Researcher: The target is the protein-export chaperone SecB from Pasteurella multocida: MKFKIIDQAIISYSFQLSSFKNNDTNEEVTNEGKIIIGVSIPDELSKEENISLITDLELTSPECKLELKMAFHIEKGSIKLNYLKEKEKELLMSFFPYIITTAKNLLSFSNIPVSGMPYLPLDLTQI

The starting binder is a nanobody: QVQLQESGGGLVQAGGSLRLSCAASGRIQSFDLAGWYRQAPGKERELVATINSDGIRLYADSVRGRFTIARDNAKNTVYLQMNSLNPEDTAVYYCNAIELDTGSITIVFYWGQGTQVTVSS

Backbone model:
């Protein structure tokens, strides 16, 4: 199922470069990264034609941290609040390509060209 | 801690073949998505091939028909068979694995340290 996205925007983001080397160990720094994505569903829907939703992405890796907050406007139609809460995962999956593409662009602007950086695989949109 | 260990890289003449292996160690149960990327000097890392948990494969156009990705879920290992190699395939090849956490949209991704493939003319 897809939700009709009218538009989206970046609300805020932050990027922080981390240390590439751990002085406490002999450098077997893991090349593990984690992305956590959530959506904030309001307690009440407005009477307006569109529903406004806020998403948060947190990406962490040994090399960096990226936080990204986006706003999405979707067409309300006949959508009820309890339906949104029931379909939180499907809602996030509809936003996922936009969120991931935005995150990739932000990482690219940060010019992080090292091995083991959290390059997002292009195939993540195949979920 | 999960680690990805690549093997099988090396020097090969044009027209030759290599098979890369990527074995996962640690507590990973299975890959939801796994793949190979490559990076030549001065270039960005690019997708080579992926395989998801259903066995659906994706290949870059430049390697389609020459490379084959396969997985052995029992061993948590992903293979890349590379045939008809040419000098443009010279790069560091990186294994990537992705695990989806249940209950939320949480994506954990892992990179190997890379294995050098050099194809001489």
């Amino acid at each position: 199922m897809k939700f009709k996205i009218i538009d989206q925007a970046i609300i805020s983001y932050s990027f922080q470069l981390s240390s590439f080397k751990n002085n406490d160990t002999n450098e077997e720094v893991t090349n593990e990264g984690k992305i956590i994505i959530g959506v904030s569903i309001p307690d009440e829907l407005s009477k307006e034609e569109n529903i406004s939703l806020i998403t948060d992405l947190e990406l962490t890796s040994p090399e960096c941290k990226l936080e990204l907050k986006m706003a999405f406007h979707i067409e309300k139609g006949s959508i009820k609040l309890n339906y949104l809460k029931e379909k939180e995962k499907e809602l996030l999956m509809s936003f996922f390509p936009y969120i991931i593409t935005t995150a990739k662009n932000l990482l690219s602007f940060s010019n992080i060209p090292v091995s083991g950086m959290p390059y997002l695989p292009l195939d993540l949109t195949q979920i | 801690q999960v680690q990805l260990q690549e093997s099988g890289g090396g020097l090969v003449q044009a027209g030759g073949s290599l098979r890369l292996s990527c074995a996962a160690s640690g507590r990973i149960q299975s890959f939801d998505l796994a793949g190979w990327y490559r990076q030549a000097p001065g270039k960005e890392r690019e997708l080579v091939a992926t395989i998801n948990s259903d066995g659906i494969r994706l290949y870059a156009d430049s390697v389609r028909g020459r490379f084959t990705i396969a997985r052995d879920n029992a061993k948590n290992t992903v293979y890349l068979q590379m045939n008809s190699l040419n000098p443009e395939d010279t790069a560091v090849y990186y294994c990537n694995a992705i695990e989806l956490d249940t209950g939320s949209i949480t994506i954990v991704f892992y990179w190997g340290q890379g294995t050098q493939v050099t194809v001489s003319s």

Where do the two meet?

Modeller: Numbering runs sequentially along each chain, without an antibody scheme. The binder's CDR3 lies along a target strand, with backbone hydrogen bonds from binder I105, I107 and F109 to target I37, I35 and G33, and from framework W111 to target N31. Around the strand, the target offers a helix bearing K89, L92, M93 and F96, and a stretch from P118 to its end at I127. All structures and binding effects here come from computation rather than measurement.

Researcher: Does S30D hurt or help binding?

Modeller: Neither, according to the prediction. Binder position 30 is in CDR1 and has no steady contact with the target as serine or aspartate, so the added negative charge has no obvious partner. The starting design remains the current lead.

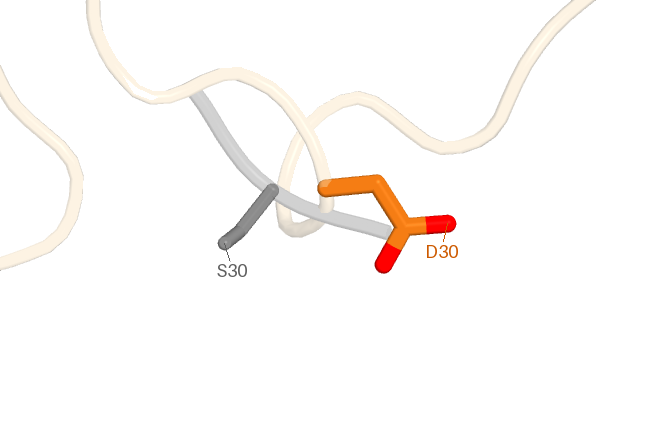
Binder mutation S30D, with the old side chain gray and the new one orange; target residues, blue in these close-ups, are too distant to appear here. Dashes in these pictures mark polar contacts in a single prediction; the discussion ignores those that don't recur across predictions.

Researcher: Does the T50R variant hold on to the target more tightly?

Modeller: Seemingly not; its predicted grip stays similar. In CDR2, binder T50 only grazes target Q126, whereas arginine forms a salt bridge with target D123 and a hydrogen bond to its backbone. The cost of taking charged groups out of water may cancel that benefit. The mutation is not kept.

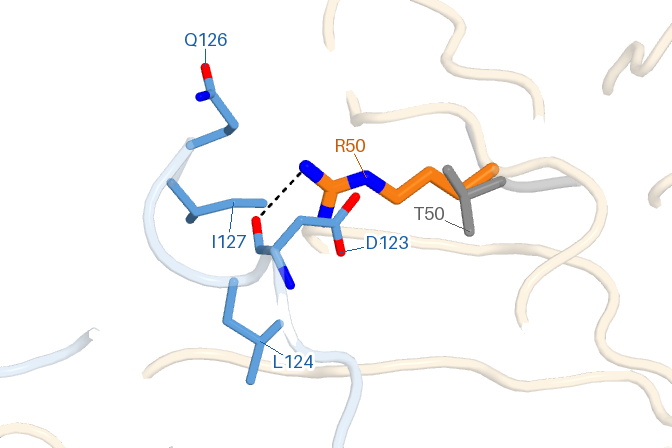
Binder mutation T50R with target D123, L124, Q126 and I127.

Researcher: Does L33H/F109Y reduce affinity?

Modeller: No, predicted affinity seems steady. Binder position 33, in CDR1, only brushes the target's tail with either residue. In CDR3, tyrosine at 109 keeps the backbone bond to target G33 and packs against G33, I35 and L120, giving up K34 and P118 while picking up P121. One aromatic ring appears to stand in for another, and the current lead is unchanged.

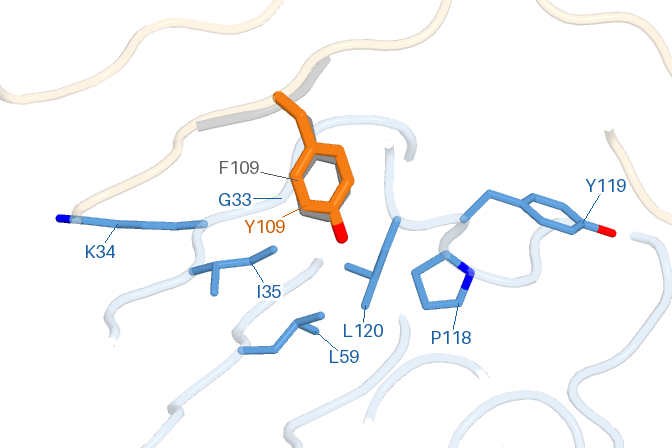
Binder mutation F109Y amid target G33, K34, I35, L59 and P118 to L120.

Researcher: Should I expect F109Q to leave binding intact, or change it?

Modeller: Expect a change for the worse. Glutamine retains the backbone bond to target G33, but its only packing partner is P121, where phenylalanine has G33, K34, I35, P118 and L120. Binder V108 also loses target E32. A flexible, polar side chain probably fills this largely nonpolar space poorly, and the backbone bond alone seems unable to compensate. The variant is dropped.

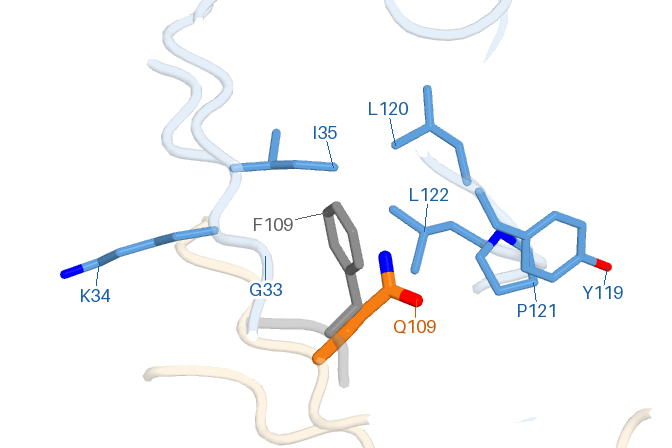
Binder mutation F109Q with target G33 to I35 and Y119 to L122.

Researcher: Does T106V/I107K compromise recognition of the target?

Modeller: Yes, predicted recognition is severely compromised. In the current lead, binder T106 rests against target K34, while I107 pairs with the backbone of I35 and packs against F96. The variant has no reliable bound arrangement, so its contacts cannot be read. Placing a lysine charge against a hydrophobic surface is a plausible cause, but the two CDR3 mutations are not tested separately. Neither is kept.

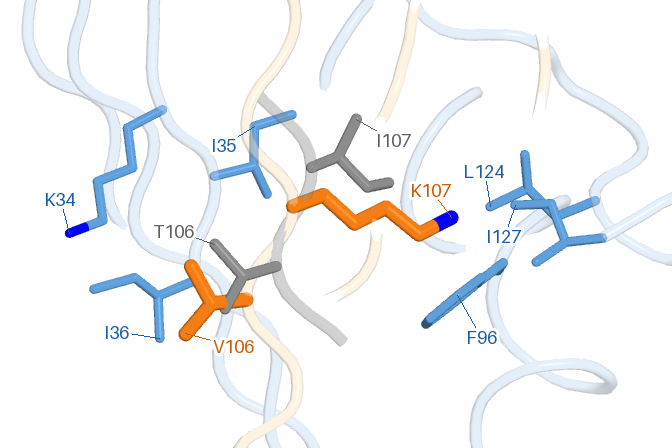
Binder mutations T106V/I107K near target K34, I35, I36 and F96.

Researcher: Is I105F a help or a hindrance?

Modeller: It is predicted to help. Binder I105 packs against target K89 and L92. Phenylalanine preserves the backbone bond to I37, lets go of K89, and nestles among I37, L92, M93 and F96. The larger ring likely covers more of the hydrophobic patch between the target's strand and helix. I105F becomes the current lead.

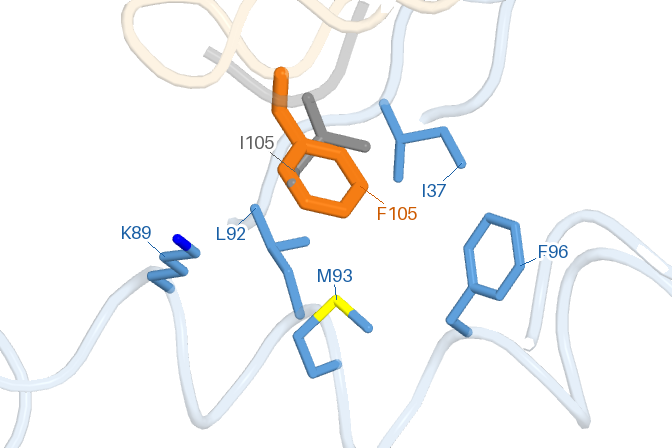
Binder mutation I105F with target I37, K89, L92, M93 and F96.

Researcher: Does the I107Y/Y110F variant hold on more tightly?

Modeller: Seemingly not; its predicted grip loosens. Binder position 110 packs against target E32 with or without its hydroxyl. Tyrosine at 107 keeps the bond to target I35 and the packing on F96 and L124, and reaches I127 too. However, binder F105 loses its packing on target I37 and F96 and touches K89 instead. New contacts from binder L33 to target Q126 and binder F109 to target L59 apparently do not make up for it. The tyrosine may crowd F105, though Y110F could also contribute. The current lead stays I105F.

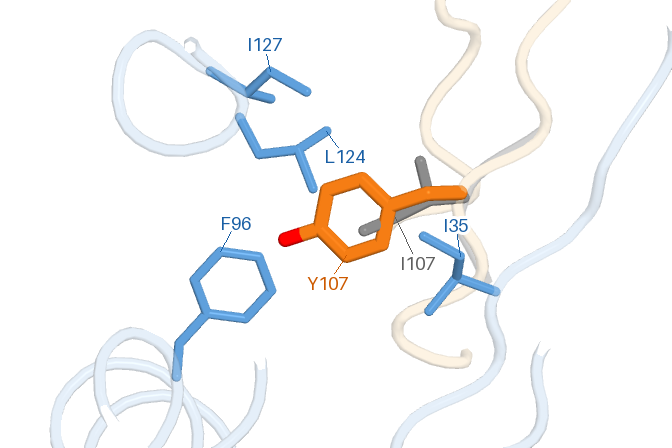
Binder mutation I107Y beside target I35, F96, L124 and I127.

Researcher: Does T106I/F109W lower affinity?

Modeller: No, predicted affinity seems to increase. Isoleucine at binder position 106 keeps threonine's contact with target K34 and adds I36; its branched, nonpolar side chain is well suited to a strand. Tryptophan at 109 retains the backbone bond and the packing along target G33 to I35, extends to L59, G116, M117 and P118, and hydrogen-bonds to the backbone of G116. Binder W111 also gains packing and a hydrogen bond at G116, and binder N96 meets target P118.

The larger ring, with its NH donor, may help tie the target's strand and loop to the binder, but the credit belongs to the pair of mutations. Both are carried forward, making I105F/T106I/F109W the current lead.

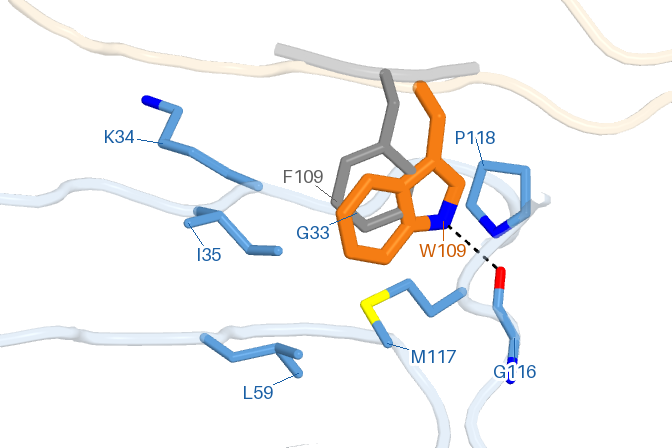
Binder mutation F109W among target G33 to I35, L59 and G116 to P118.

Researcher: Should I expect G103L/S104T to change binding?

Modeller: Expect it to stay intact. Binder G103, in CDR3, has no lasting target contact, while leucine there packs against target K89. Position 104 skims target I37 as either serine or threonine. Binder F105 also picks up target K89, and binder I107 packs on target I35. These additions may bury too little surface to matter, and neither mutation is adopted.

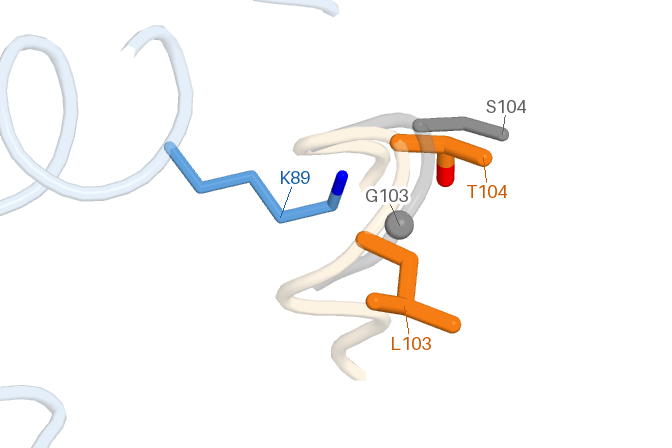
Binder mutations G103L/S104T near target K89.

Researcher: Is recognition compromised by T102R?

Modeller: Yes, badly, in the prediction. Binder T102, in CDR3, lightly touches target K89 and M93, and arginine is just as marginal against K89 and I127. Yet the binder shifts on the target. Its Y37 and N96 lose target P118 and its L47 loses target Y119, although W109 gains target L120. A long, positive side chain near K89 might unsettle the loop, but the local contacts do not explain so large a loss. T102 stays.

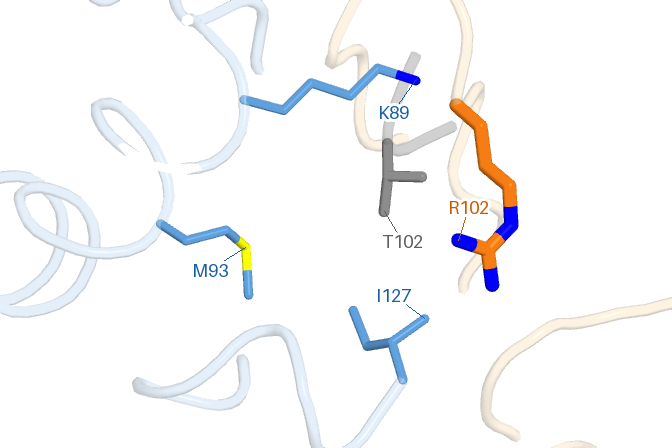
Binder mutation T102R with target K89, M93 and I127.

Researcher: Does T102R/G103A hurt or help?

Modeller: It is predicted to hurt, though less than T102R alone. Here the arginine packs against target I127 and hydrogen-bonds to its backbone, while alanine, like glycine, makes no steady contact. Binder I107 gains target I35, but Y37 and N96 again lose target P118, and F105 loses target L124. Both arginine variants give up packing on P118, which suggests that this residue disturbs how the binder sits. The current lead stands.

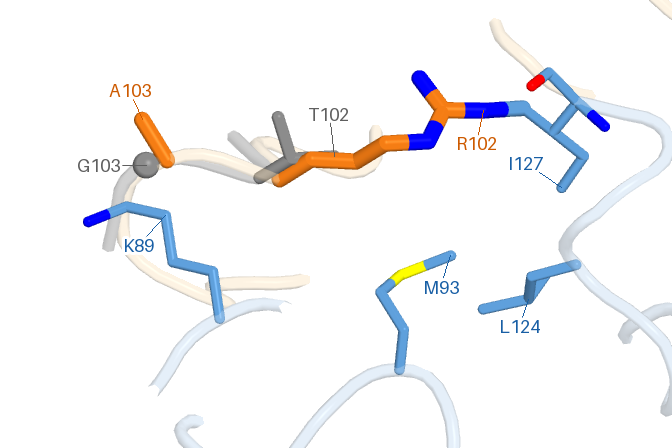
Binder mutations T102R/G103A with target K89, M93, L124 and I127.

Researcher: Does the D32N/V108N variant grip more tightly?

Modeller: Seemingly not; its predicted grip loosens greatly. Binder position 32, in CDR1, loses its charge but still packs against target I127. In CDR3, V108 lies against target E32 and K34, whereas asparagine only grazes G33 and K34. Binder Y37, N96 and I98 all come away from target P118. Asparagine generally suits strands less well than valine, but this variant cannot show which mutation is responsible. Both are discarded.

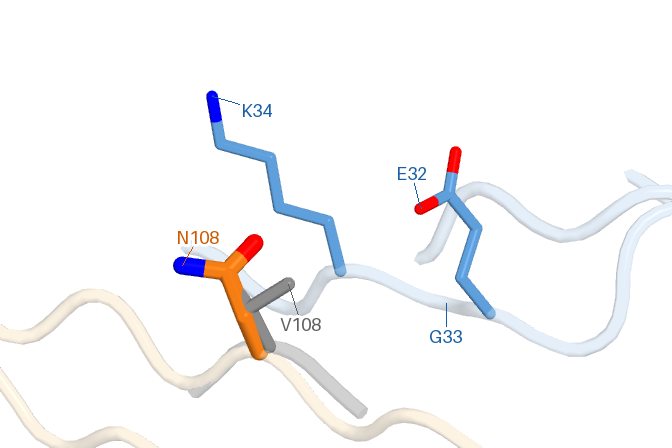
Binder mutation V108N beside target E32, G33 and K34.

Researcher: Does L100F/V108N reduce affinity?

Modeller: No, computed affinity seems steady. In CDR3, phenylalanine at binder position 100 keeps leucine's contact with target L124 and trades I127 for M93. Asparagine at 108 loses target E32 but packs against K34. So V108N can be tolerated, which points to D32N or the combination in the previous loss, unless L100F is compensating here. The current lead is unchanged.

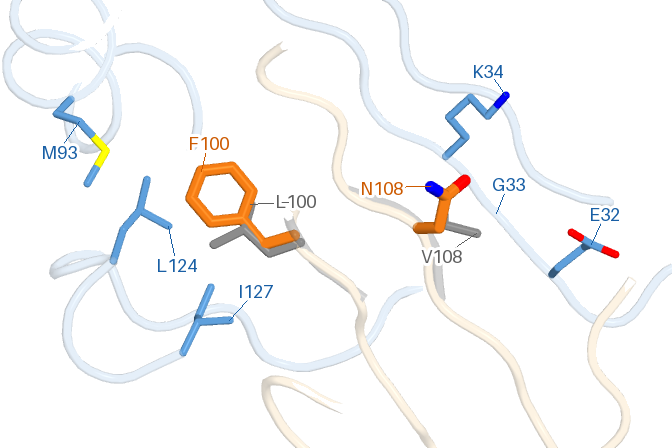
Binder mutations L100F/V108N with target E32 to K34, M93, L124 and I127.

Researcher: Would L100F alone leave binding intact, or change it?

Modeller: It is expected to leave it intact. The ring packs against target L124 and loses I127, while binder I107 gains target I35. Either hydrophobic residue seems adequate at 100. With no gain of its own, L100F is unlikely to be masking a large penalty from V108N. It is not carried forward.

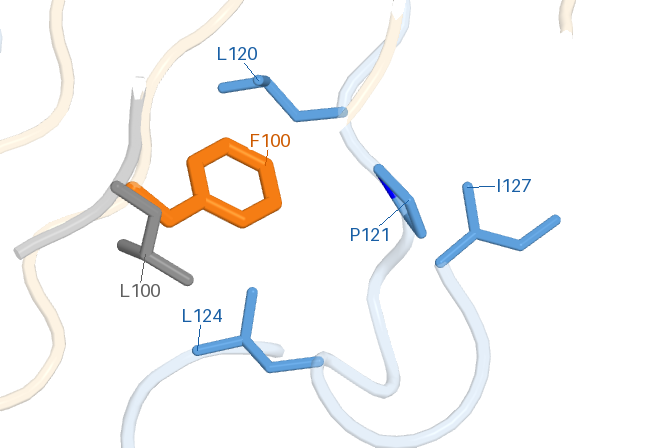
Binder mutation L100F near target L120, P121, L124 and I127.

Researcher: Does G103A alone compromise recognition?

Modeller: No, predicted recognition is unaffected. Neither residue holds a contact with the target, and the binder's loop apparently does not need glycine's flexibility here. That also supports arginine as the source of the loss in T102R/G103A. The current lead keeps G103.

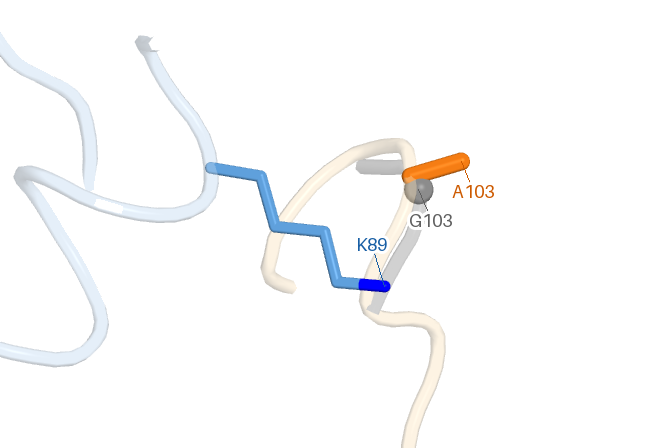
Binder mutation G103A near target K89.

Researcher: Does I98Y/S104F hurt or help binding?

Modeller: It is predicted to hurt a great deal. Binder I98, in CDR3, packs against target P118 and L120. Tyrosine instead lies against P121 and L124 and hydrogen-bonds to the backbone of P121, while position 104 still only skims target I37. The binder shifts: its Y37 loses a hydrogen bond to the backbone of target Y119, L47 loses Y119 too, and D32 loses target I127. New contacts form with target P121, Q126 and I127, evidently without making up the difference. The tyrosine may be too bulky for its place, although S104F cannot be ruled out. Neither is kept.

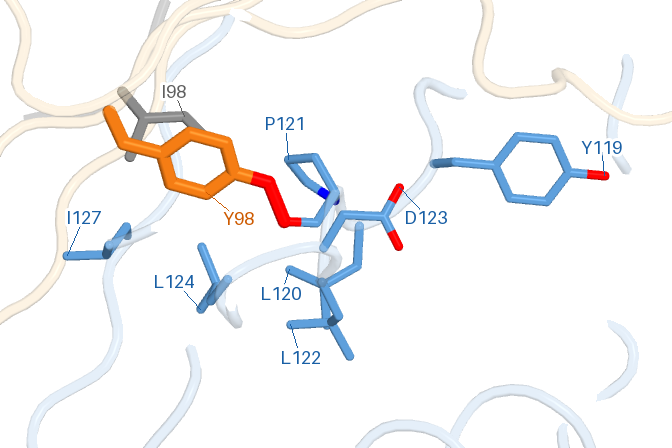
Binder mutation I98Y with target Y119 to L124 and I127.

Researcher: Which design comes out best overall?

Modeller: I105F/T106I/F109W, which has a confidently modelled interface and is predicted to bind far better than the start: QVQLQESGGGLVQAGGSLRLSCAASGRIQSFDLAGWYRQAPGKERELVATINSDGIRLYADSVRGRFTIARDNAKNTVYLQMNSLNPEDTAVYYCNAIELDTGSFIIVWYWGQGTQVTVSS

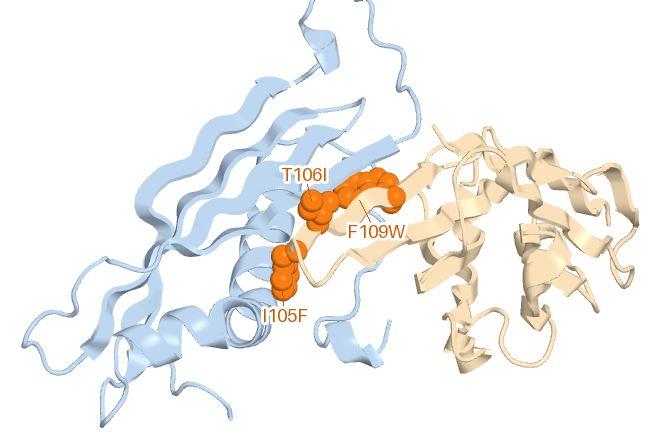
The final complex, with the target pale blue, the binder pale orange and the side chains that differ from the start as orange spheres.

Researcher: What does this target want from a binder?

Modeller: The predictions favor a CDR3 that pairs with the target's strand through the backbones of binder positions 105, 107, 109 and 111, backed by hydrophobic side chains. Phenylalanine suits 105, against target I37, L92, M93 and F96. Isoleucine suits 107, against target F96 and L120. Position 109 favors an aromatic ring, with the best result from tryptophan reaching target G116 to P118, paired with isoleucine at 106 over target K34 and I36.

Binder Y37, L47, N96 and I98 support this by resting against target P118 to L120, and several of the largest predicted losses come with some of those contacts slipping. Binder positions 30, 50, 100 and 103 tolerate the substitutions tried, without gain. The predictions argue against glutamine at 109 and arginine at 102. Less certainly, since these occur only in pairs, they argue against lysine or tyrosine at 107, tyrosine at 98 and asparagine at 32.